Mutational series of a minibinder against glutathione S-transferase F6

Target, glutathione S-transferase F6: MAGIKVFGHPASTATRRVLIALHEKNVDFEFVHVELKDGEHKKEPFILRNPFGKVPAFEDGDFKIFESRAITQYIAHEFSDKGNNLLSTGKDMAIIAMGIEIESHEFDPVGSKLVWEQVLKPLYGMTTDKTVVEEEEAKLAKVLDVYEHRLGESKYLASDHFTLVDLHTIPVIQYLLGTPTKKLFDERPHVSAWVADITSRPSAQKVL

Starting binder: SDITLKEAAAKLKAAKANPGPVDSESELHNGAAKAVLKYNANPGDYSDEDKKTKAEVQKLYFEIFGPQ

Computed backbone of the complex, before any changes:
């Protein structure tokens, strides 16, 4: 029991990002399934929780917030006395903030298109567009080269400990490891070791 | 860890009849994804009956999880 509610969908990478953060912090919560197939997320009462009509949305008692990366930051700060530390202080927190922006603007758009083409389209009976996959894999390779260099200098993307920056990548990576795109992670030694580390976490396993 | 198309279809049918908690929904999604992707990687390894089962998995998955 807790005043914590997550309004989401179990297949959503954004929803999973929030769930992983809650598991990392050992925070109990209620999951409220938002039915996407009936358009529940696009009409009342859900749009009162997120006017852009997207999952997840989050409640902590009377406090309401949406945007998965804002929600994970709230969880990490508000429950700092529980579970694993996902943050840093001072200049190191600025590095985490930079890493969050990089993940959101460089990694996620490319990764999400690859998940759509290779995972969700096949599940919906749609045909994967191999040209889009090839184009997005080329872009992903460049992002992973940047991550490879950084992971040669640091155990995790932003720090020597696991932070929100690493956490935010997990749901997309989990999907891509089941596709031929896995090779891009495997062929980069530091990325490969890092992927094995972050995906082996109990929090990451719980959303599979 | 290797779920079959028949197992995925059976679990989706059961879930459609009696929707469960979030834990079981994640398992359903991941199982369906794994089975369909395995088929699509090597379709020649599967029978015509398996092809029909794959289509059934996709249909049931869309009915449970798909957008409107």
């Amino acid at each position: 029991m807790a005043g914590i509610k997550v309004f989401g969908h179990p297949a959503s990478t954004a929803t999973r990002r929030v769930l992983i953060a809650l598991h990392e912090k050992n925070v109990d919560f209620e999951f409220v399934h938002v039915e996407l197939k009936d358009g529940e997320h696009k009409k009342e009462p859900f749009i009162l929780r997120n006017p852009f009509g997207k999952v997840p949305a989050f409640e902590d008692g009377d406090f309401k917030i949406f945007e998965s990366r804002a929600i994970t930051q709230y969880i990490a700060h508000e429950f700092s006395d529980k579970g694993n530390n996902l943050l840093s202080t001072g200049k190191d927190m600025a590095i985490i903030a930079m890493g969050i922006e990089i993940e959101s603007h460089e990694f996620d758009p490319v990764g999400s298109k690859l998940v759509w083409e290779q995972v969700l389209k096949p599940l919906y009976g749609m045909t994967t567009d191999k040209t889009v996959v090839e184009e997005e894999e080329a872009k992903l390779a460049k992002v992973l080269d940047v991550y490879e260099h950084r992971l040669g200098e640091s155990k995790y993307l932003a720090s020597d400990h696991f932070t929100l920056v690493d956490l935010h990548t997990i749901p997309v990576i989990q999907y891509l490891l089941g596709t031929p795109t896995k090779k891009l992670f495997d062929e980069r030694p530091h990325v490969s070791a890092w992927v094995a580390d972050i995906t082996s976490r109990p929090s990451a396993q719980k959303v599979l | 860890s290797d779920i079959t198309l028949k197992e995925a279809a059976a679990k989706l049918k059961a879930a459609k009849a009696n929707p469960g908690p979030v834990d079981s929904e994640s398992e359903l999604h991941n199982g369906a994804a794994k089975a369909v992707l395995k088929y699509n990687a090597n379709p020649g390894d599967y029978s015509d009956e398996d092809k029909k089962t794959k289509a059934e998995v996709q249909k049931l998955y869309f009915e449970i999880f798909g957008p409107q």

All structures and binding outcomes described here are computed predictions, not measurements.

(1) Y61W on the binder lowers predicted binding relative to the starting design. Y61, in the binder's third helix, rests against target L123 and Y124. With tryptophan there, the binder cannot be placed reliably on the target, so there are no new contacts to compare. The larger ring may be too bulky for this site, and tyrosine stays.

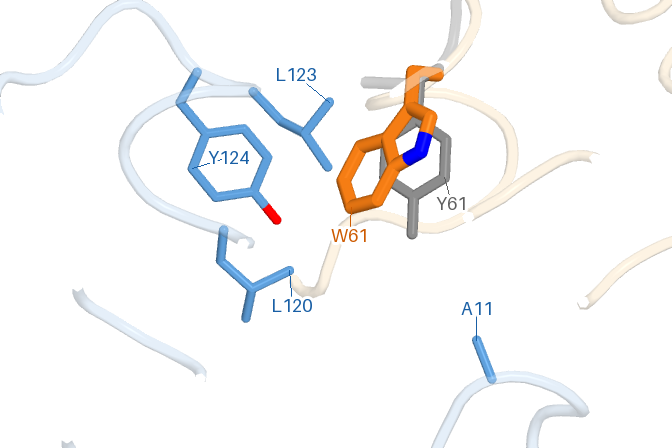
Y61W beside target A11, L120, L123 and Y124, with the old side chain in gray, the new one in orange and target residues in blue. In every panel, a dashed line is a polar contact in that particular model; the text follows the consensus of the predictions, so the two can differ.

(2) Predicted binding after S26I is stronger. S26, in the binder's second helix, only grazes target P10, V207 and L208, whereas isoleucine settles against P10 and V207. Its branched hydrocarbon probably suits these nonpolar neighbors better than a small hydroxyl. Binder N30 also gains a hydrogen bond to the target V207 backbone, while binder Q68 loses its backbone-to-backbone bond with target K37. S26I is carried forward.

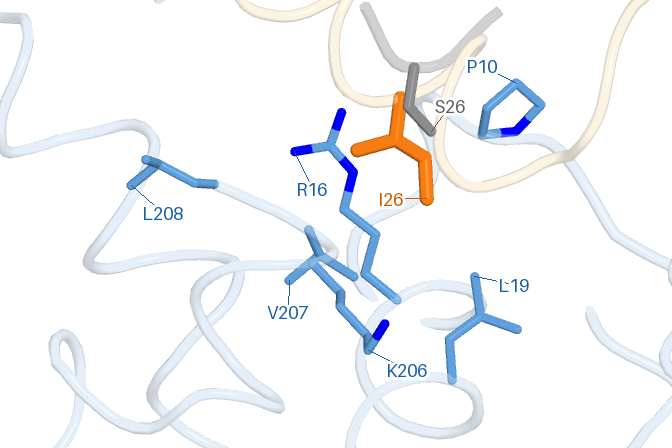
S26I among target P10, R16, V207 and L208.

(3) Against the best design so far, Q58F is predicted to lose on binding. Q58, in the binder's third helix, hydrogen bonds to the backbone of target P122 and lies against L123. Phenylalanine cannot form that bond, which may contribute, but the variant yields no dependable model of the complex in which to check. Glutamine is retained.

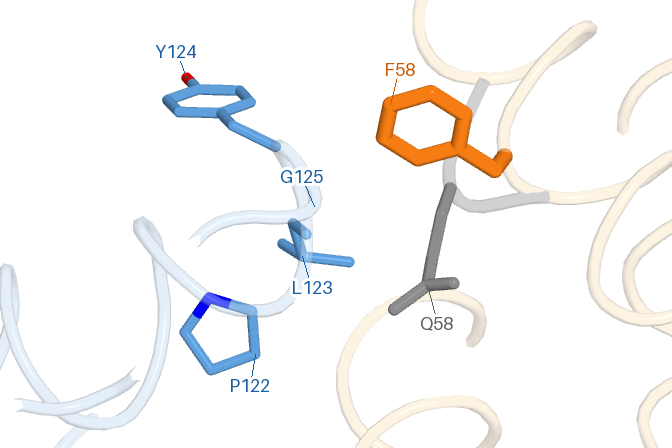
Q58F beside target P122, L123, Y124 and G125.

(4) D23E can be read as an upgrade to predicted binding. In the binder's second helix, aspartate scarcely reaches target H23 and K206. Glutamate carries the same charge one methylene farther, which seems to let it hydrogen bond to H23 and lie against K206. Binder V22 gains contact with target L19, and binder I26 with target R16, although hydrogen bonds from binder E25 to target H33 and from binder N30 to the target L208 backbone disappear. D23E is carried forward.

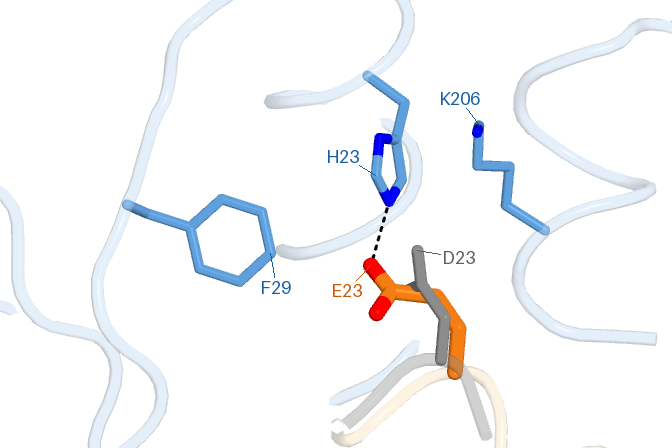
D23E beside target H23, F29 and K206.

(5) Benchmarked against the best design so far, the V22K variant ranks lower for predicted binding. V22, in the binder's second helix, sits against nonpolar target P10, L19 and F31. Lysine instead meets target H33 and forms a salt bridge with E35. Binder E25 shifts from target P10 to H33, and binder E23 loses target H23 and K206. The new ion pair apparently cannot repay these losses, and valine stays.

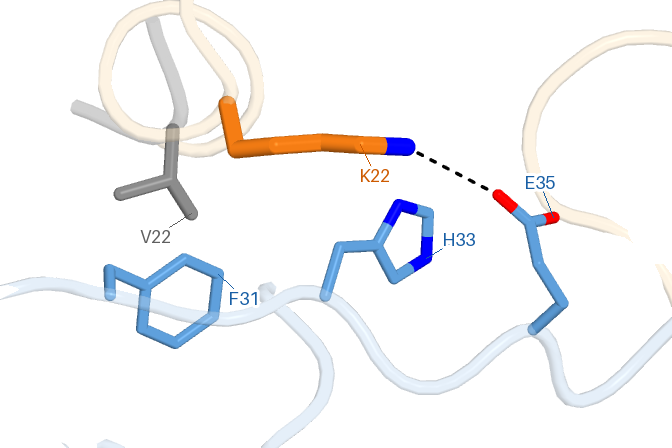
V22K near target F31, H33 and E35, with the old binder overlaid on the new pose.

(6) If E23A is introduced into the binder, binding is expected to weaken. Alanine loses the hydrogen bond to target H23 and only brushes K206. The contacts of binder V22 with target L19 and binder I26 with target R16, which arrived with glutamate, also go. As with aspartate, short reach is a plausible cause. Glutamate is retained.

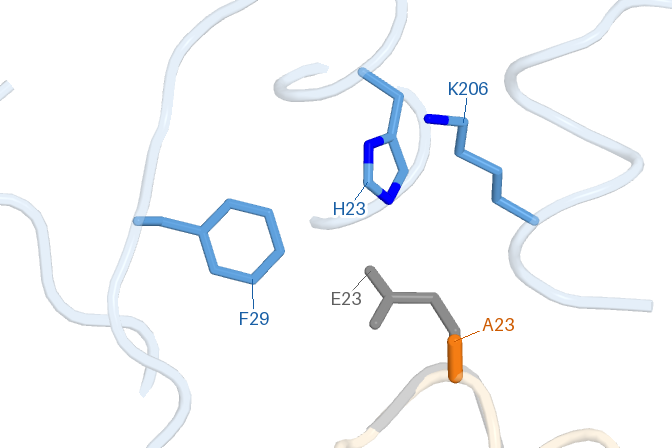
E23A beside target H23, F29 and K206.

(7) N30E on the binder sends predicted binding sharply down. N30, in the binder's second helix, hydrogen bonds to target R16 and the V207 backbone and touches L208. Glutamate keeps the L208 contact and forms a salt bridge with R16, but loses the backbone bond. A neutral amide, able both to donate and to accept hydrogen bonds, may fit here much better than a longer, charged acceptor. Asparagine stays.

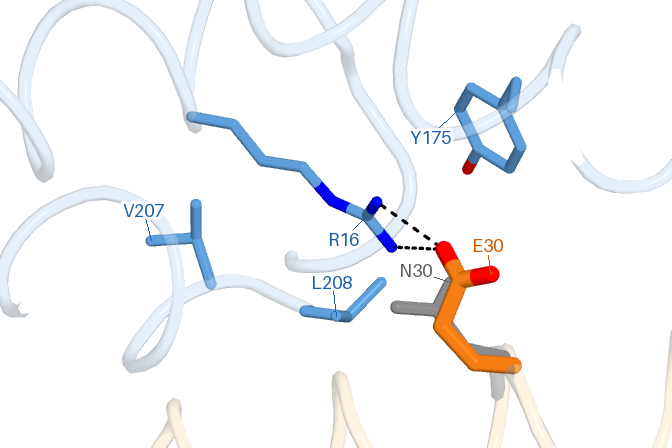
N30E among target R16, Y175, V207 and L208.

(8) Predicted binding after Y61L is about the same. Leucine keeps the contact with target L123 but gives up Y124. Binder H29 trades its hydrogen bond to target Y175 for one to R16, the binder F65 backbone gains one to target Y124, and binder Q68 meets target L36. These changes may offset one another, and the tyrosine ring appears dispensable. The mutation is not adopted.

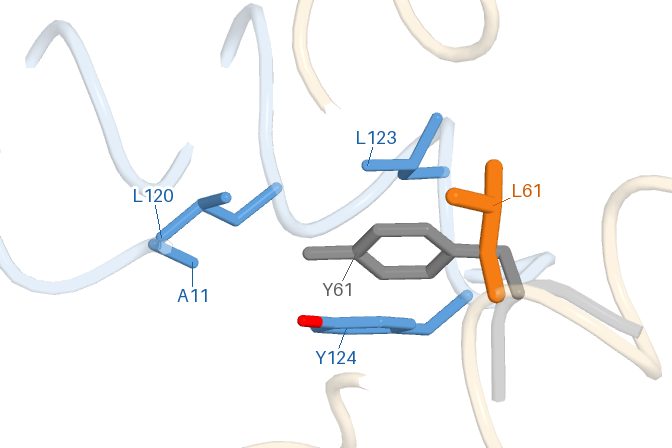
Y61L beside target A11, L120, L123 and Y124.

(9) Against the best design so far, Y61A is predicted to win on binding by a wide margin. Despite its size, alanine still touches both target L123 and Y124. Binder H29 gains contact with target L123 and a hydrogen bond to Y124, and binder Q58 reaches target G125. Removing bulk probably lets both binder helices sit more snugly against this stretch, consistent with tryptophan faring worse and leucine only matching tyrosine. Y61A is carried forward.

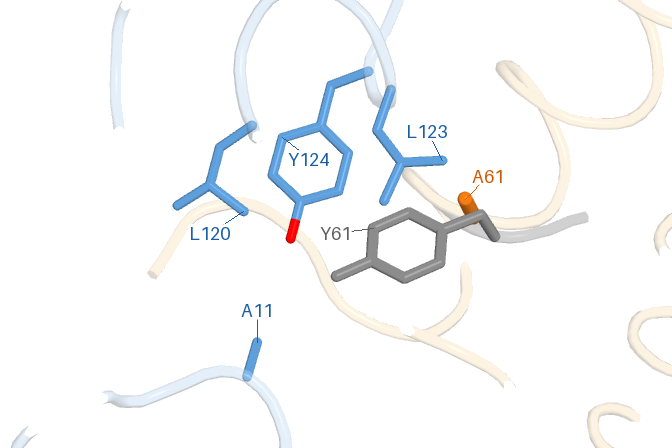
Y61A beside target A11, L120, L123 and Y124.

(10) E63H is best regarded as neutral for predicted binding. E63, in the binder's third helix, makes only glancing contact with target K37, while histidine lies against it. Touching a flexible lysine at the margin of the interface probably adds little. Glutamate is retained.

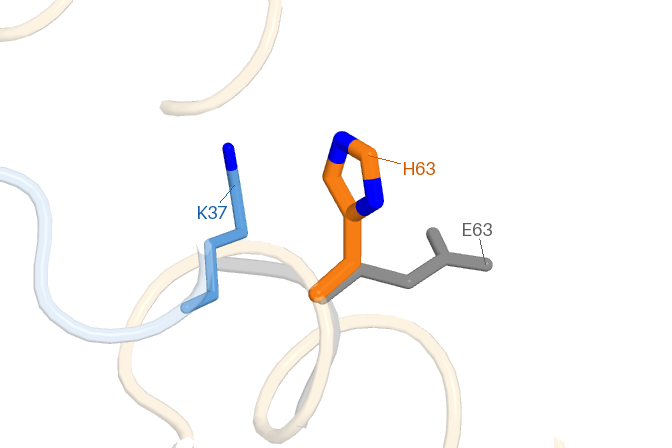
E63H beside target K37.

(11) Compared with the best design so far, the F62M variant ranks about equally for predicted binding. Both side chains reach from the binder's third helix to target Y124. Methionine's flexible, nonpolar chain seems an adequate substitute, suggesting that this contact does not require an aromatic ring. Phenylalanine stays.

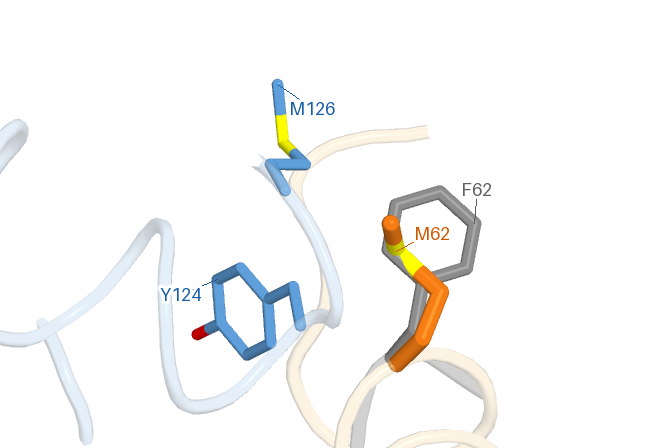
F62M beside target Y124 and M126.

(12) If Q58L is introduced, binding to the target is expected to weaken. Leucine still touches target L123 but loses the hydrogen bond to the P122 backbone and the contact with G125. Binder A33 also parts from target L123, and binder A61 from target Y124. Together with Q58F, this suggests that the glutamine amide anchors the region in a way nonpolar side chains cannot. Glutamine is retained.

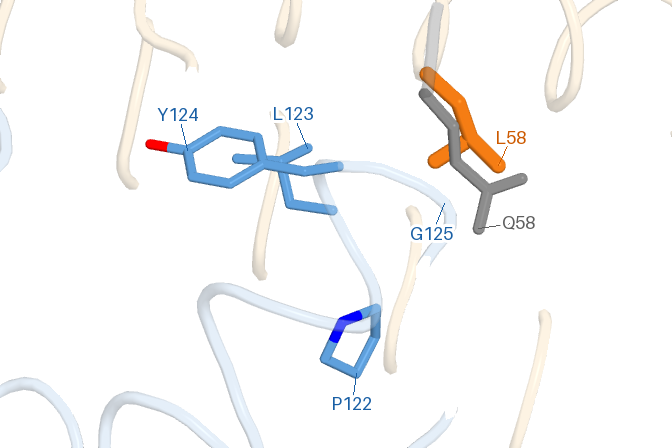
Q58L beside target P122, L123, Y124 and G125.

(13) I26E on the binder brings predicted binding far below that of the best design so far. Glutamate still meets target P10 and V207 but loses contact with R16, despite their opposite charges. Binder Q68 gains contacts with target K37 and D38, without rescuing the variant. The cost of burying a charge between nonpolar residues is a likely cause, in line with isoleucine also outperforming polar serine. Isoleucine stays.

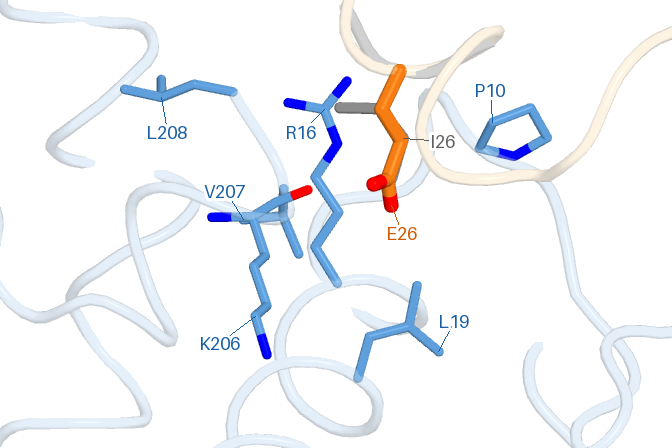
I26E among target P10, R16, V207 and L208.

(14) Modelled binding after P67I is essentially unchanged. P67, in the binder's terminal loop, skims target L36 and K37. Isoleucine makes fuller contact with L36 and reaches target Y124, but binder A61 and F65 no longer pack against that tyrosine. The exchange appears roughly even, and proline is retained.

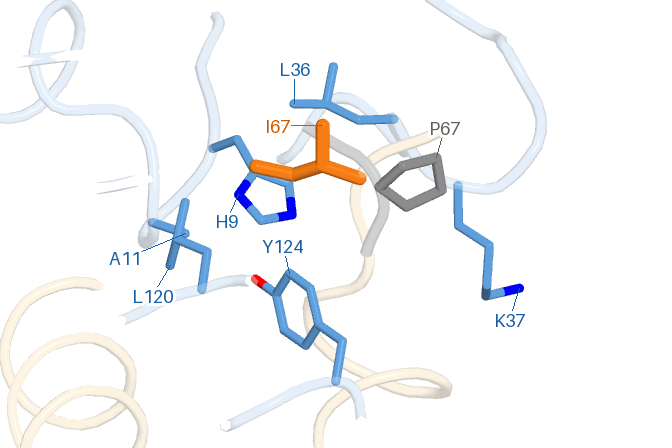
P67I near target H9, L36, K37 and Y124.

(15) Against the best design so far, P67M likely ties on predicted binding. Methionine replaces proline's faint contacts with closer ones to target A11, S12 and L36. Meanwhile, target Y124 loses its hydrogen bond with binder H29 and its packing with binder A61 and F65. As with isoleucine, gains in the loop seem to be paid for around Y124. Proline stays.

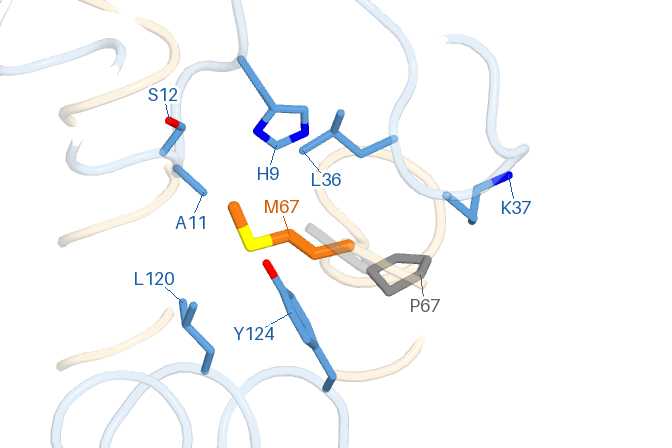
P67M near target A11, S12, L36, K37 and Y124.

The best design overall carries D23E, S26I and Y61A. It has a confidently modelled interface and is predicted to bind far better than the starting binder.

Final binder: SDITLKEAAAKLKAAKANPGPVESEIELHNGAAKAVLKYNANPGDYSDEDKKTKAEVQKLAFEIFGPQ

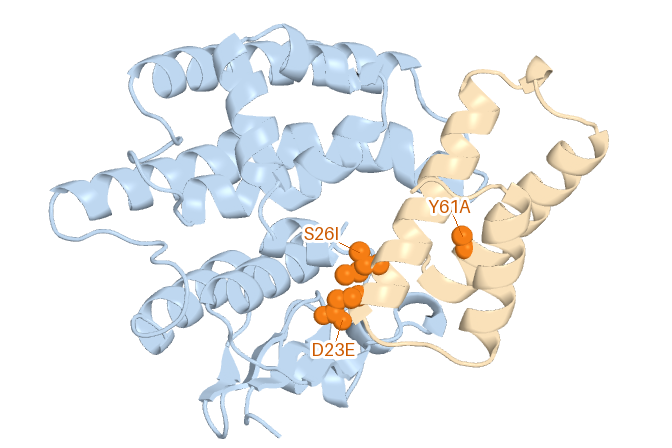
The final complex, with the target in pale blue, the binder in pale orange and the side chains changed by D23E, S26I and Y61A as orange spheres.

Along the binder's second helix, the predictions favor nonpolar side chains at positions 22 and 26: valine against target P10, L19 and F31, and isoleucine against target P10, R16 and V207. They favor asparagine at 30, bonding to target R16 and the V207 backbone. Glutamate does best of the residues tried at 23, apparently through its reach toward target H23 and K206, although it is not among the main contacts of the final model. Binder H29, A33, V36, L37 and F65 also line the interface, largely around target P122 to Y124, but are not varied here.

In the binder's third helix, the predictions favor glutamine at 58, bonding to the target P122 backbone, and a small alanine at 61, against target L123 and Y124. Position 62 accepts phenylalanine or methionine, and the mutations tried at 63 and 67 make little difference. The changes to avoid are lysine at 22, glutamate at 26 or 30, a shorter side chain at 23, a nonpolar one at 58 and extra bulk at 61. In these models, a new salt bridge does not appear to make up for lost nonpolar packing or a lost hydrogen bond to the target's backbone.